Mutating a minibinder against a Bacillaceae PRD domain-containing protein

The target is a PRD domain-containing protein from Bacillaceae: MNQIQLEEKLSILLTSRVITKNAFNTTLNTFVFLSEKLKKEVIKDSEMFWTHMAMALTRIKEGESEEVPANAIINEMYETPYKSAIEEVIDFIHSLAGLELPEGELVYFYLHLHKVIESNK

The starting binder is: MSELERALEEIRELEALVDAILERDPSGEIERVVERIRRYRDIVSNPAVRAALSEIVAAFDGADYSDPEFFRHSLRAELRAQRLVLEAELEKEQ

A model of the two together, with the target as the first chain:
């Protein structure tokens, strides 16, 4: 997925009122940040993450969050070799969106970002 | 019933199926749901419905389904996103 494709997808979600403008802007700018960090204009195998992120940011704004996932998923998060890079991306998201991810969402962000970084290294 | 209304019913049914998968831990069940969506996309003529189903299928290109809880969660998110898009499209037709 490249930036133009992501913007097109997010625009449909925004105009359909599925996501907020904050979620649209934060997700698109996070793509740019990650693209620069990976030095890749195309970020492979990332579509699930961008959908998850845009939906999660909208859900949190509305006062909802995911349940904390099963222990197997939590343990997988702690085993990532990309923890430092993941935390930089999450810090960027927190700063730009003006919020902090609750633990249930944070675990899924770690899992998504691990898979994305692994596929694009 | 319109093709759009039928698609919304189908997507709601698929969301329920995906929710039920947790009880049986089947990577194969998730893959079969994605394949069912792909086949449905191939026969649908409504452009909005075809585009929505295509977005879901494209998200799973190259997926290995090795982590069933991750892929179930991801599939549920894609289904919900596209259902909401098609609900907005239905409102325009009314």
């Amino acid at each position: 997925m490249n930036q133009i494709q992501l913007e097109e997808k997010l625009s449909i979600l925004l105009t359909s009122r599925v996501i907020t403008k904050n979620a649209f802007n934060t997700t698109l700018n996070t793509f740019v940040f990650l693209s620069e960090k990976l030095k890749k204009e195309v970020i492979k195998d990332s579509e699930m993450f961008w959908t998850h992120m845009a939906m999660a940011l909208t859900r949190i704004k509305e006062g909802e969050s995911e349940e904390v996932p099963a222990n197997a998923i939590i343990n997988e998060m702690y085993e990532t070799p990309y923890k430092s890079a993941i935390e930089e991306v999450i810090d960027f998201i927190h700063s730009l969106a003006g919020l902090e991810l609750p633990e249930g969402e944070l675990v899924y962000f770690y899992l998504h970002l691990h898979k994305v970084i692994e596929s694009n290294k | 019933m319109s093709e759009l209304e039928r698609a919304l019913e189908e997507i709601r049914e698929l969301e329920a199926l995906v929710d039920a998968i947790l009880e049986r831990d089947p990577s194969g069940e998730i893959e079969r749901v994605v394949e069912r969506i792909r086949r449905y996309r191939d026969i649908v003529s409504n452009p909005a419905v075809r585009a929505a189903l295509s977005e879901i299928v494209a998200a799973f290109d190259g997926a290995d389904y090795s982590d069933p809880e991750f892929f179930r969660h991801s599939l549920r998110a894609e289904l919900r996103a596209q259902r909401l898009v098609l609900e907005a499209e239905l409102e325009k037709e009314q």

All structures and effects on binding are computed estimates, untested by experiment.

1. As a result of Q82W, predicted affinity increases. On binder helix 4, Q82 has no lasting contact with the target, whereas tryptophan lies against target K9, I12 and L13. Its broad ring probably buries this largely nonpolar patch. Elsewhere, binder D67 gains a salt bridge to target K115, and binder E55 loses one to K9. This design becomes the current lead.

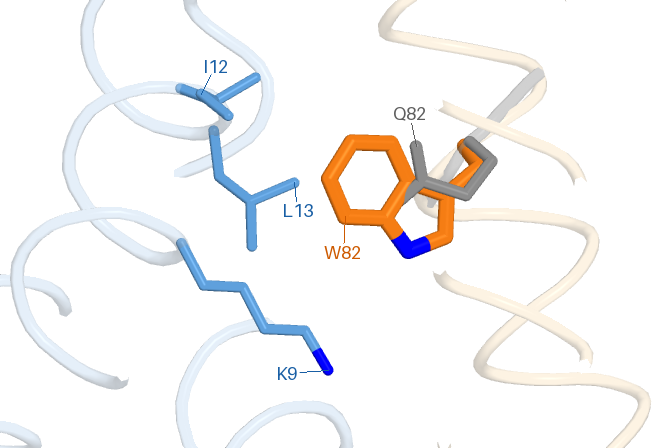
Q82W beside target K9, I12 and L13, with the old side chain gray, the new one orange and target residues blue. The close-ups each come from a single predicted structure, whose polar contacts are dashed; the description keeps to bonds found in a majority of the models.

2. For the V85K variant, the predicted verdict is a severely impaired binder. V85, on helix 4, touches target I12 and S16. Lysine instead meets target V18 and hydrogen-bonds to the R17 backbone, and the binder sits differently. A long, charged side chain seems not to fit where valine does. The current lead stands.

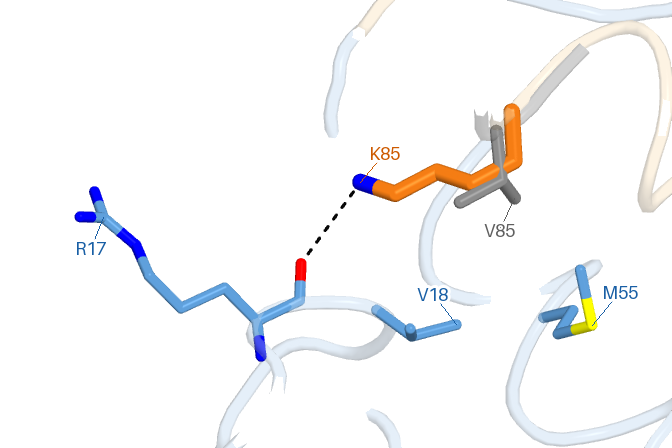
V85K near target R17, V18 and M55, with the old binder laid onto the new pose.

3. The W82Y variant is expected to bind less strongly. Tyrosine hydrogen-bonds to target K9, and binder E55 regains its salt bridge there, but the ring's packing against K9, I12 and L13 disappears. Nonpolar coverage appears to be worth more here than these polar contacts, and W82 stays.

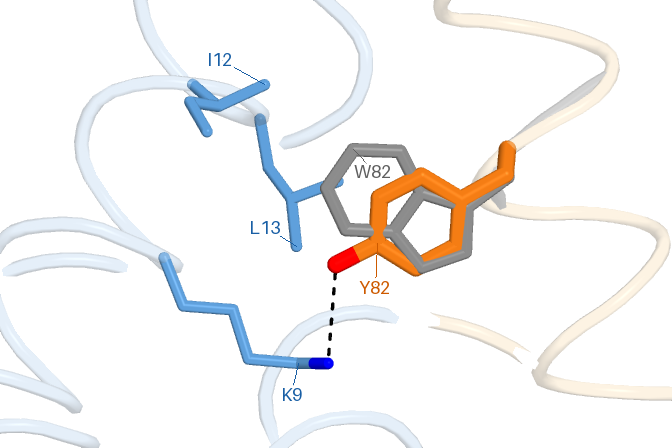
W82Y beside target K9, I12 and L13.

4. In mutant A51R, modeled target binding is enhanced. A51, on helix 3, makes no consistent contact, while arginine reaches target I12. No salt bridge appears, so the benefit may come from the long side chain covering more of that isoleucine. The current lead now carries Q82W and A51R.

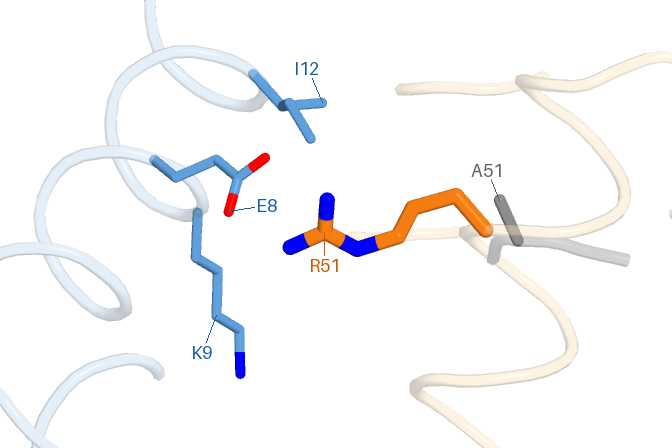
A51R beside target E8, K9 and I12.

5. As a result of V85I, computed affinity decreases sharply. The side chain keeps target I12 but trades S16 for L13. That exchange alone hardly explains the loss, though with the lysine result it suggests there is little room for anything larger than valine. The mutation is dropped.

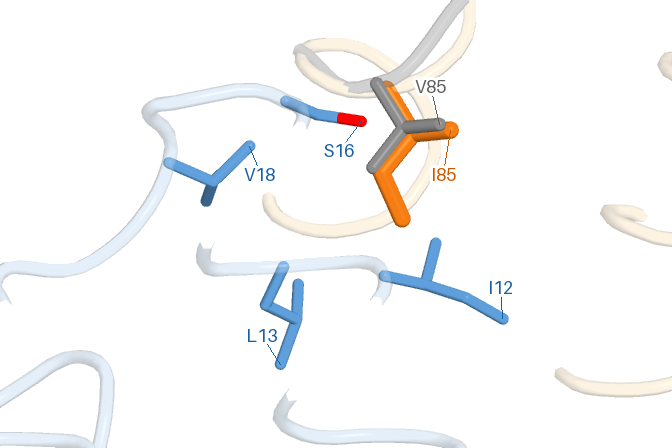
V85I among target I12, L13, S16 and V18.

6. For the A77D variant, the predicted verdict is an improved binder. A77, on helix 4, touches only target H52. Aspartate keeps that contact, hydrogen-bonds to H52, rests against M55 and forms a salt bridge with R59, so its carboxylate seems well matched to these neighbors. Binder E69 also gains contact with target A70. A77D joins the current lead.

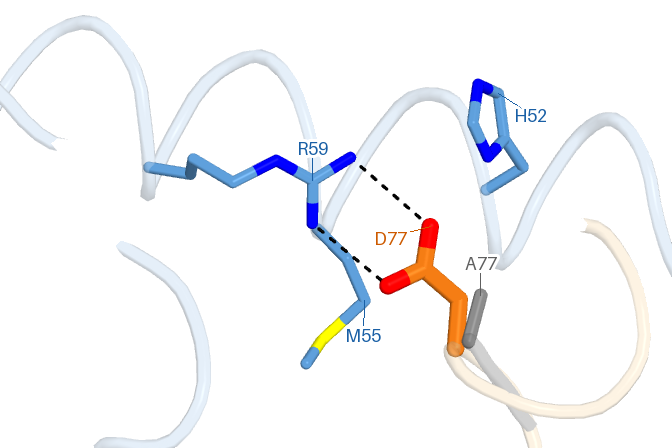
A77D beside target H52, M55 and R59.

7. The D64W variant is predicted to bind less strongly. D64, in a binder loop, forms a salt bridge with target K115, which tryptophan only grazes. Binder E69 and L75 lose packing against target A70 and M48, respectively. Target E66 gains a salt bridge to binder R76 but also lies near the like-charged binder D77. The cost may be spread across these shifts, and D64 stays.

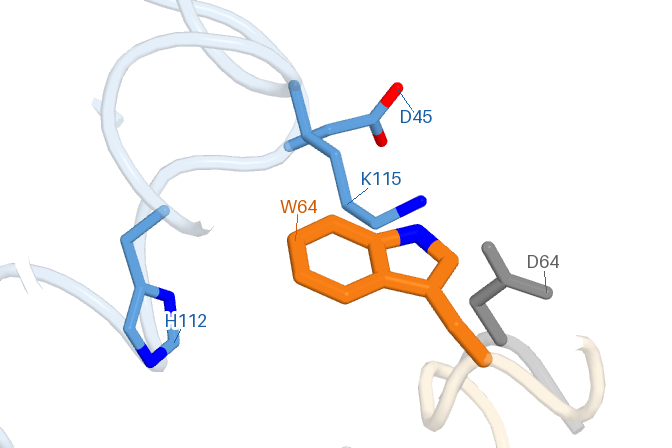
D64W near target D45, H112 and K115.

8. In mutant L84S, modeled target binding is roughly preserved. Leucine and serine both touch target V18 from helix 4, suggesting that this contact does not need a large hydrophobic group. Binder A59 loses contact with target M48 at no evident cost. The current lead keeps L84.

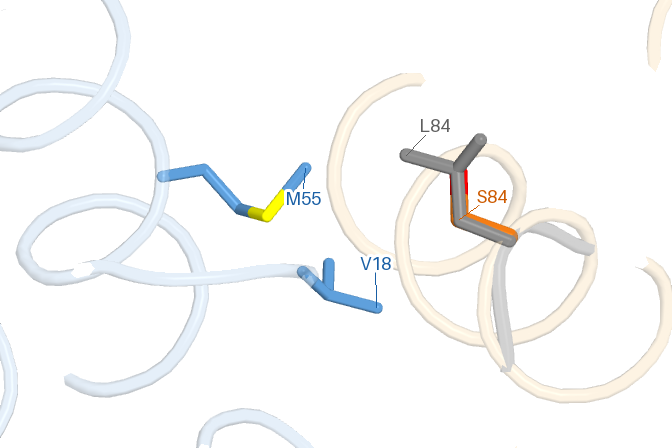
L84S beside target V18 and M55.

9. As a result of F70K, predicted affinity decreases. F70, on helix 4, nestles against target L111, H112 and K115. Lysine keeps only L111 and adds a salt bridge to target E76, while binder E69 loses its hold on target A70 and Y108. New contacts from binder A59 to target E47, and from binder F60 and A63 to target M48, do not compensate. The site seems to prefer an aromatic ring, and F70 remains.

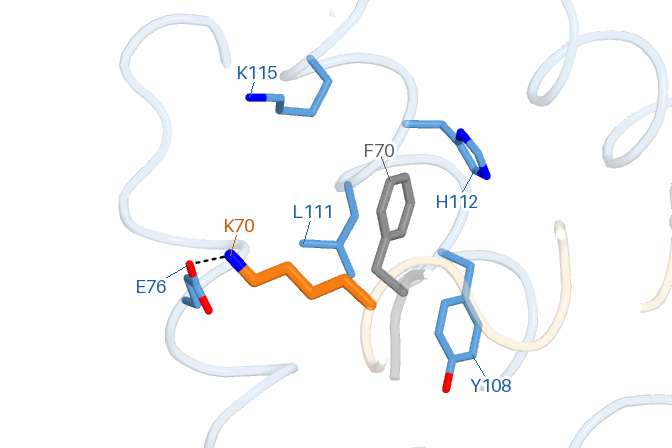
F70K among target E76, Y108, L111, H112 and K115.

10. For the R51Y variant, the computed verdict is a roughly equivalent binder. Tyrosine leans on target I12 as arginine does, and binder W82 picks up contact with target L13. This suggests that position 51 contributes by reaching I12 and needs no positive charge. The current lead retains R51.

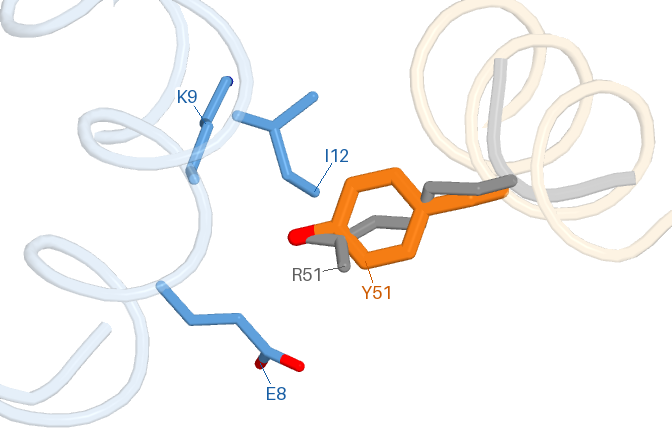
R51Y beside target E8, K9 and I12.

11. The V85A variant is expected to bind about as strongly. Alanine gives up valine's packing against target I12 and S16 and merely brushes L13, S16 and V18. Binder W82 and A88 gain contacts with target L13 and S16, respectively, perhaps making up the difference. Position 85 apparently tolerates shrinking far better than growing. V85 stays.

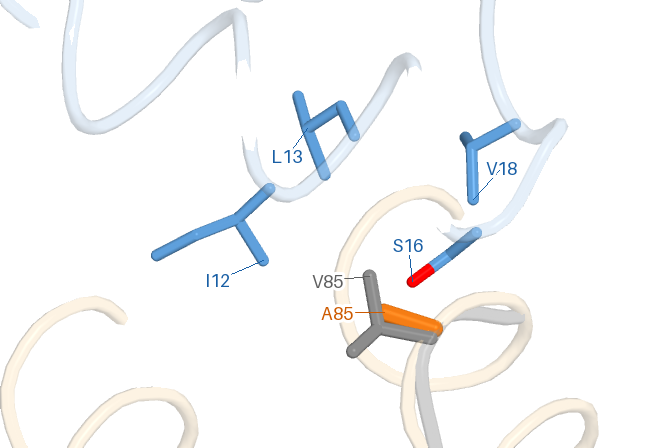
V85A among target I12, L13, S16 and V18.

12. In mutant L75H, predicted target binding is about the same. Histidine takes over leucine's contact with target M48 from helix 4, and binder E78 also meets M48. Binder D64, E69 and S74 lose polar links to target K115, Y108 and H112, respectively. Loss of the K115 salt bridge may therefore not explain D64W on its own. The current lead is unchanged.

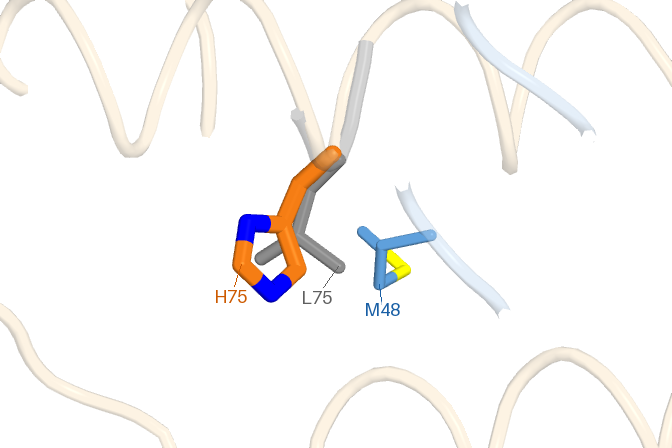
L75H beside target M48.

13. With H73R, modeled affinity holds. On helix 4, both residues lie against target H52 and Y108. Arginine still touches target E66 but swaps histidine's hydrogen bond there for bonds to the E67 and G104 backbones, while binder R76 pairs with E66. Contacts lost by binder A59, D64 and E69 may offset these gains. H73 stays.

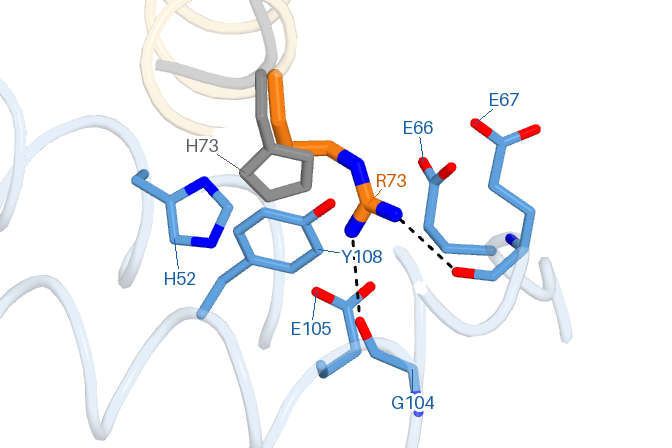
H73R among target H52, E66, E67, G104, E105 and Y108.

14. For the A59T variant, the predicted verdict is a comparable binder. Alanine and threonine both rest against target M48 from helix 3. The added hydroxyl finds no target partner, which may be why little changes. The mutation is not carried forward.

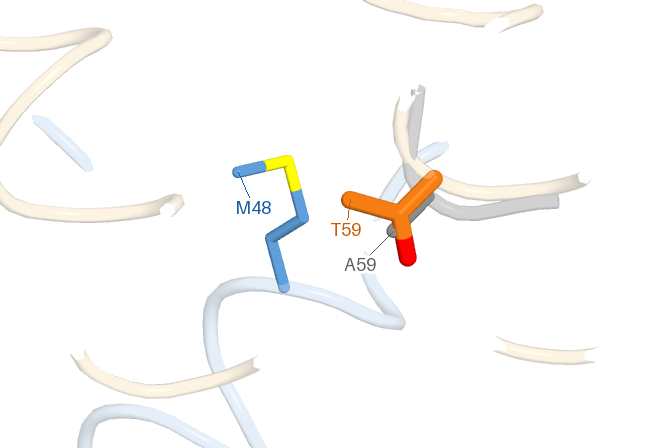
A59T beside target M48.

15. The L75E variant is predicted to bind about as strongly. Glutamate retains little of leucine's contact with target M48, although binder E78 now touches that methionine. Binder D64 and S74 again lose their links to target K115 and H112. As with histidine, the result suggests that position 75 is permissive. The current lead keeps L75.

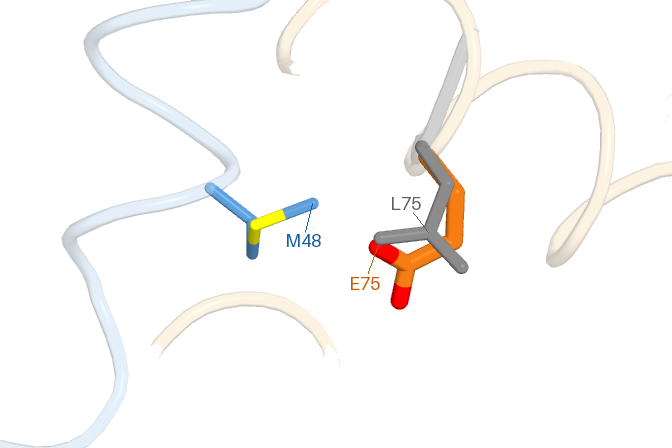
L75E beside target M48.

16. In mutant A81L, computed target binding is greatly diminished. A81, on helix 4, sits against target L13 and M55, and leucine adds T51. Binder F60, F70 and F71 gain contact with target M48 as A59 loses it, and the salt bridges from binder E55 and D64 to target K9 and K115 break. Extra bulk at a snug site probably disturbs the fit across the interface. A81 stays.

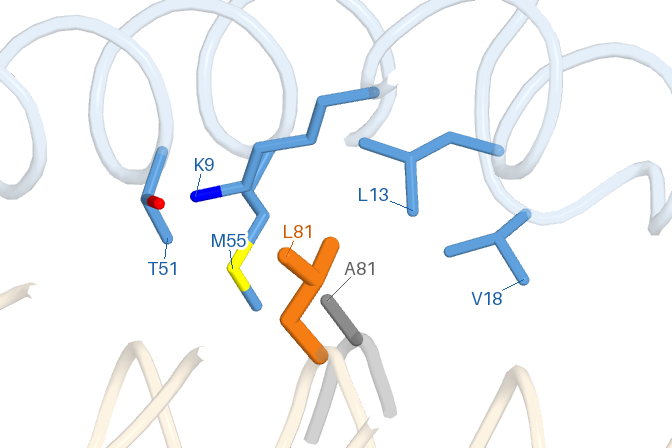
A81L among target K9, L13, V18, T51 and M55.

The best design in the series carries A51R, A77D and Q82W. Its interface is modeled with confidence, and it is predicted to bind far better than the start.

Its sequence is: MSELERALEEIRELEALVDAILERDPSGEIERVVERIRRYRDIVSNPAVRRALSEIVAAFDGADYSDPEFFRHSLRDELRAWRLVLEAELEKEQ

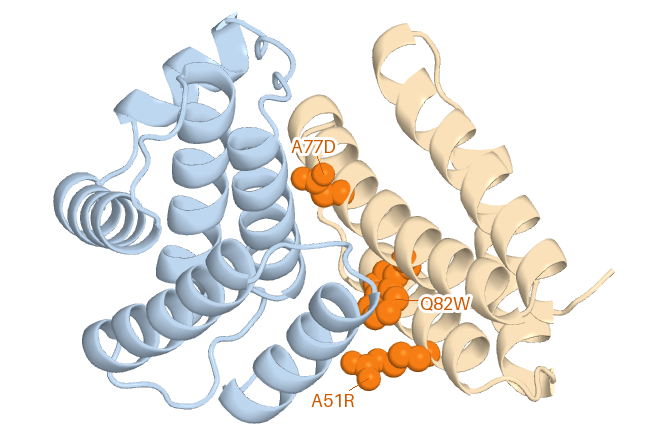
The final complex, with the target pale blue, the binder pale orange and the side chains from A51R, A77D and Q82W as orange spheres.

The predictions favor an interface carried by binder helix 4, with support from helix 3. Around target K9, I12 and L13, they favor a broad tryptophan ring at binder position 82 and a side chain at 51 long enough to reach I12, such as arginine or tyrosine. They also favor aspartate at 77, facing target H52 and R59, and phenylalanine at 70, against target L111, H112 and K115. Small side chains suit the apparently tight sites: alanine at 81, and valine or alanine at 85.

Binder positions 59, 73, 75 and 84 accept the substitutions tried without predicted gain. The changes to avoid are tryptophan in place of loop residue D64, trading aromatic packing at 70 or 82 for a polar contact and, above all, adding bulk at 81 or 85.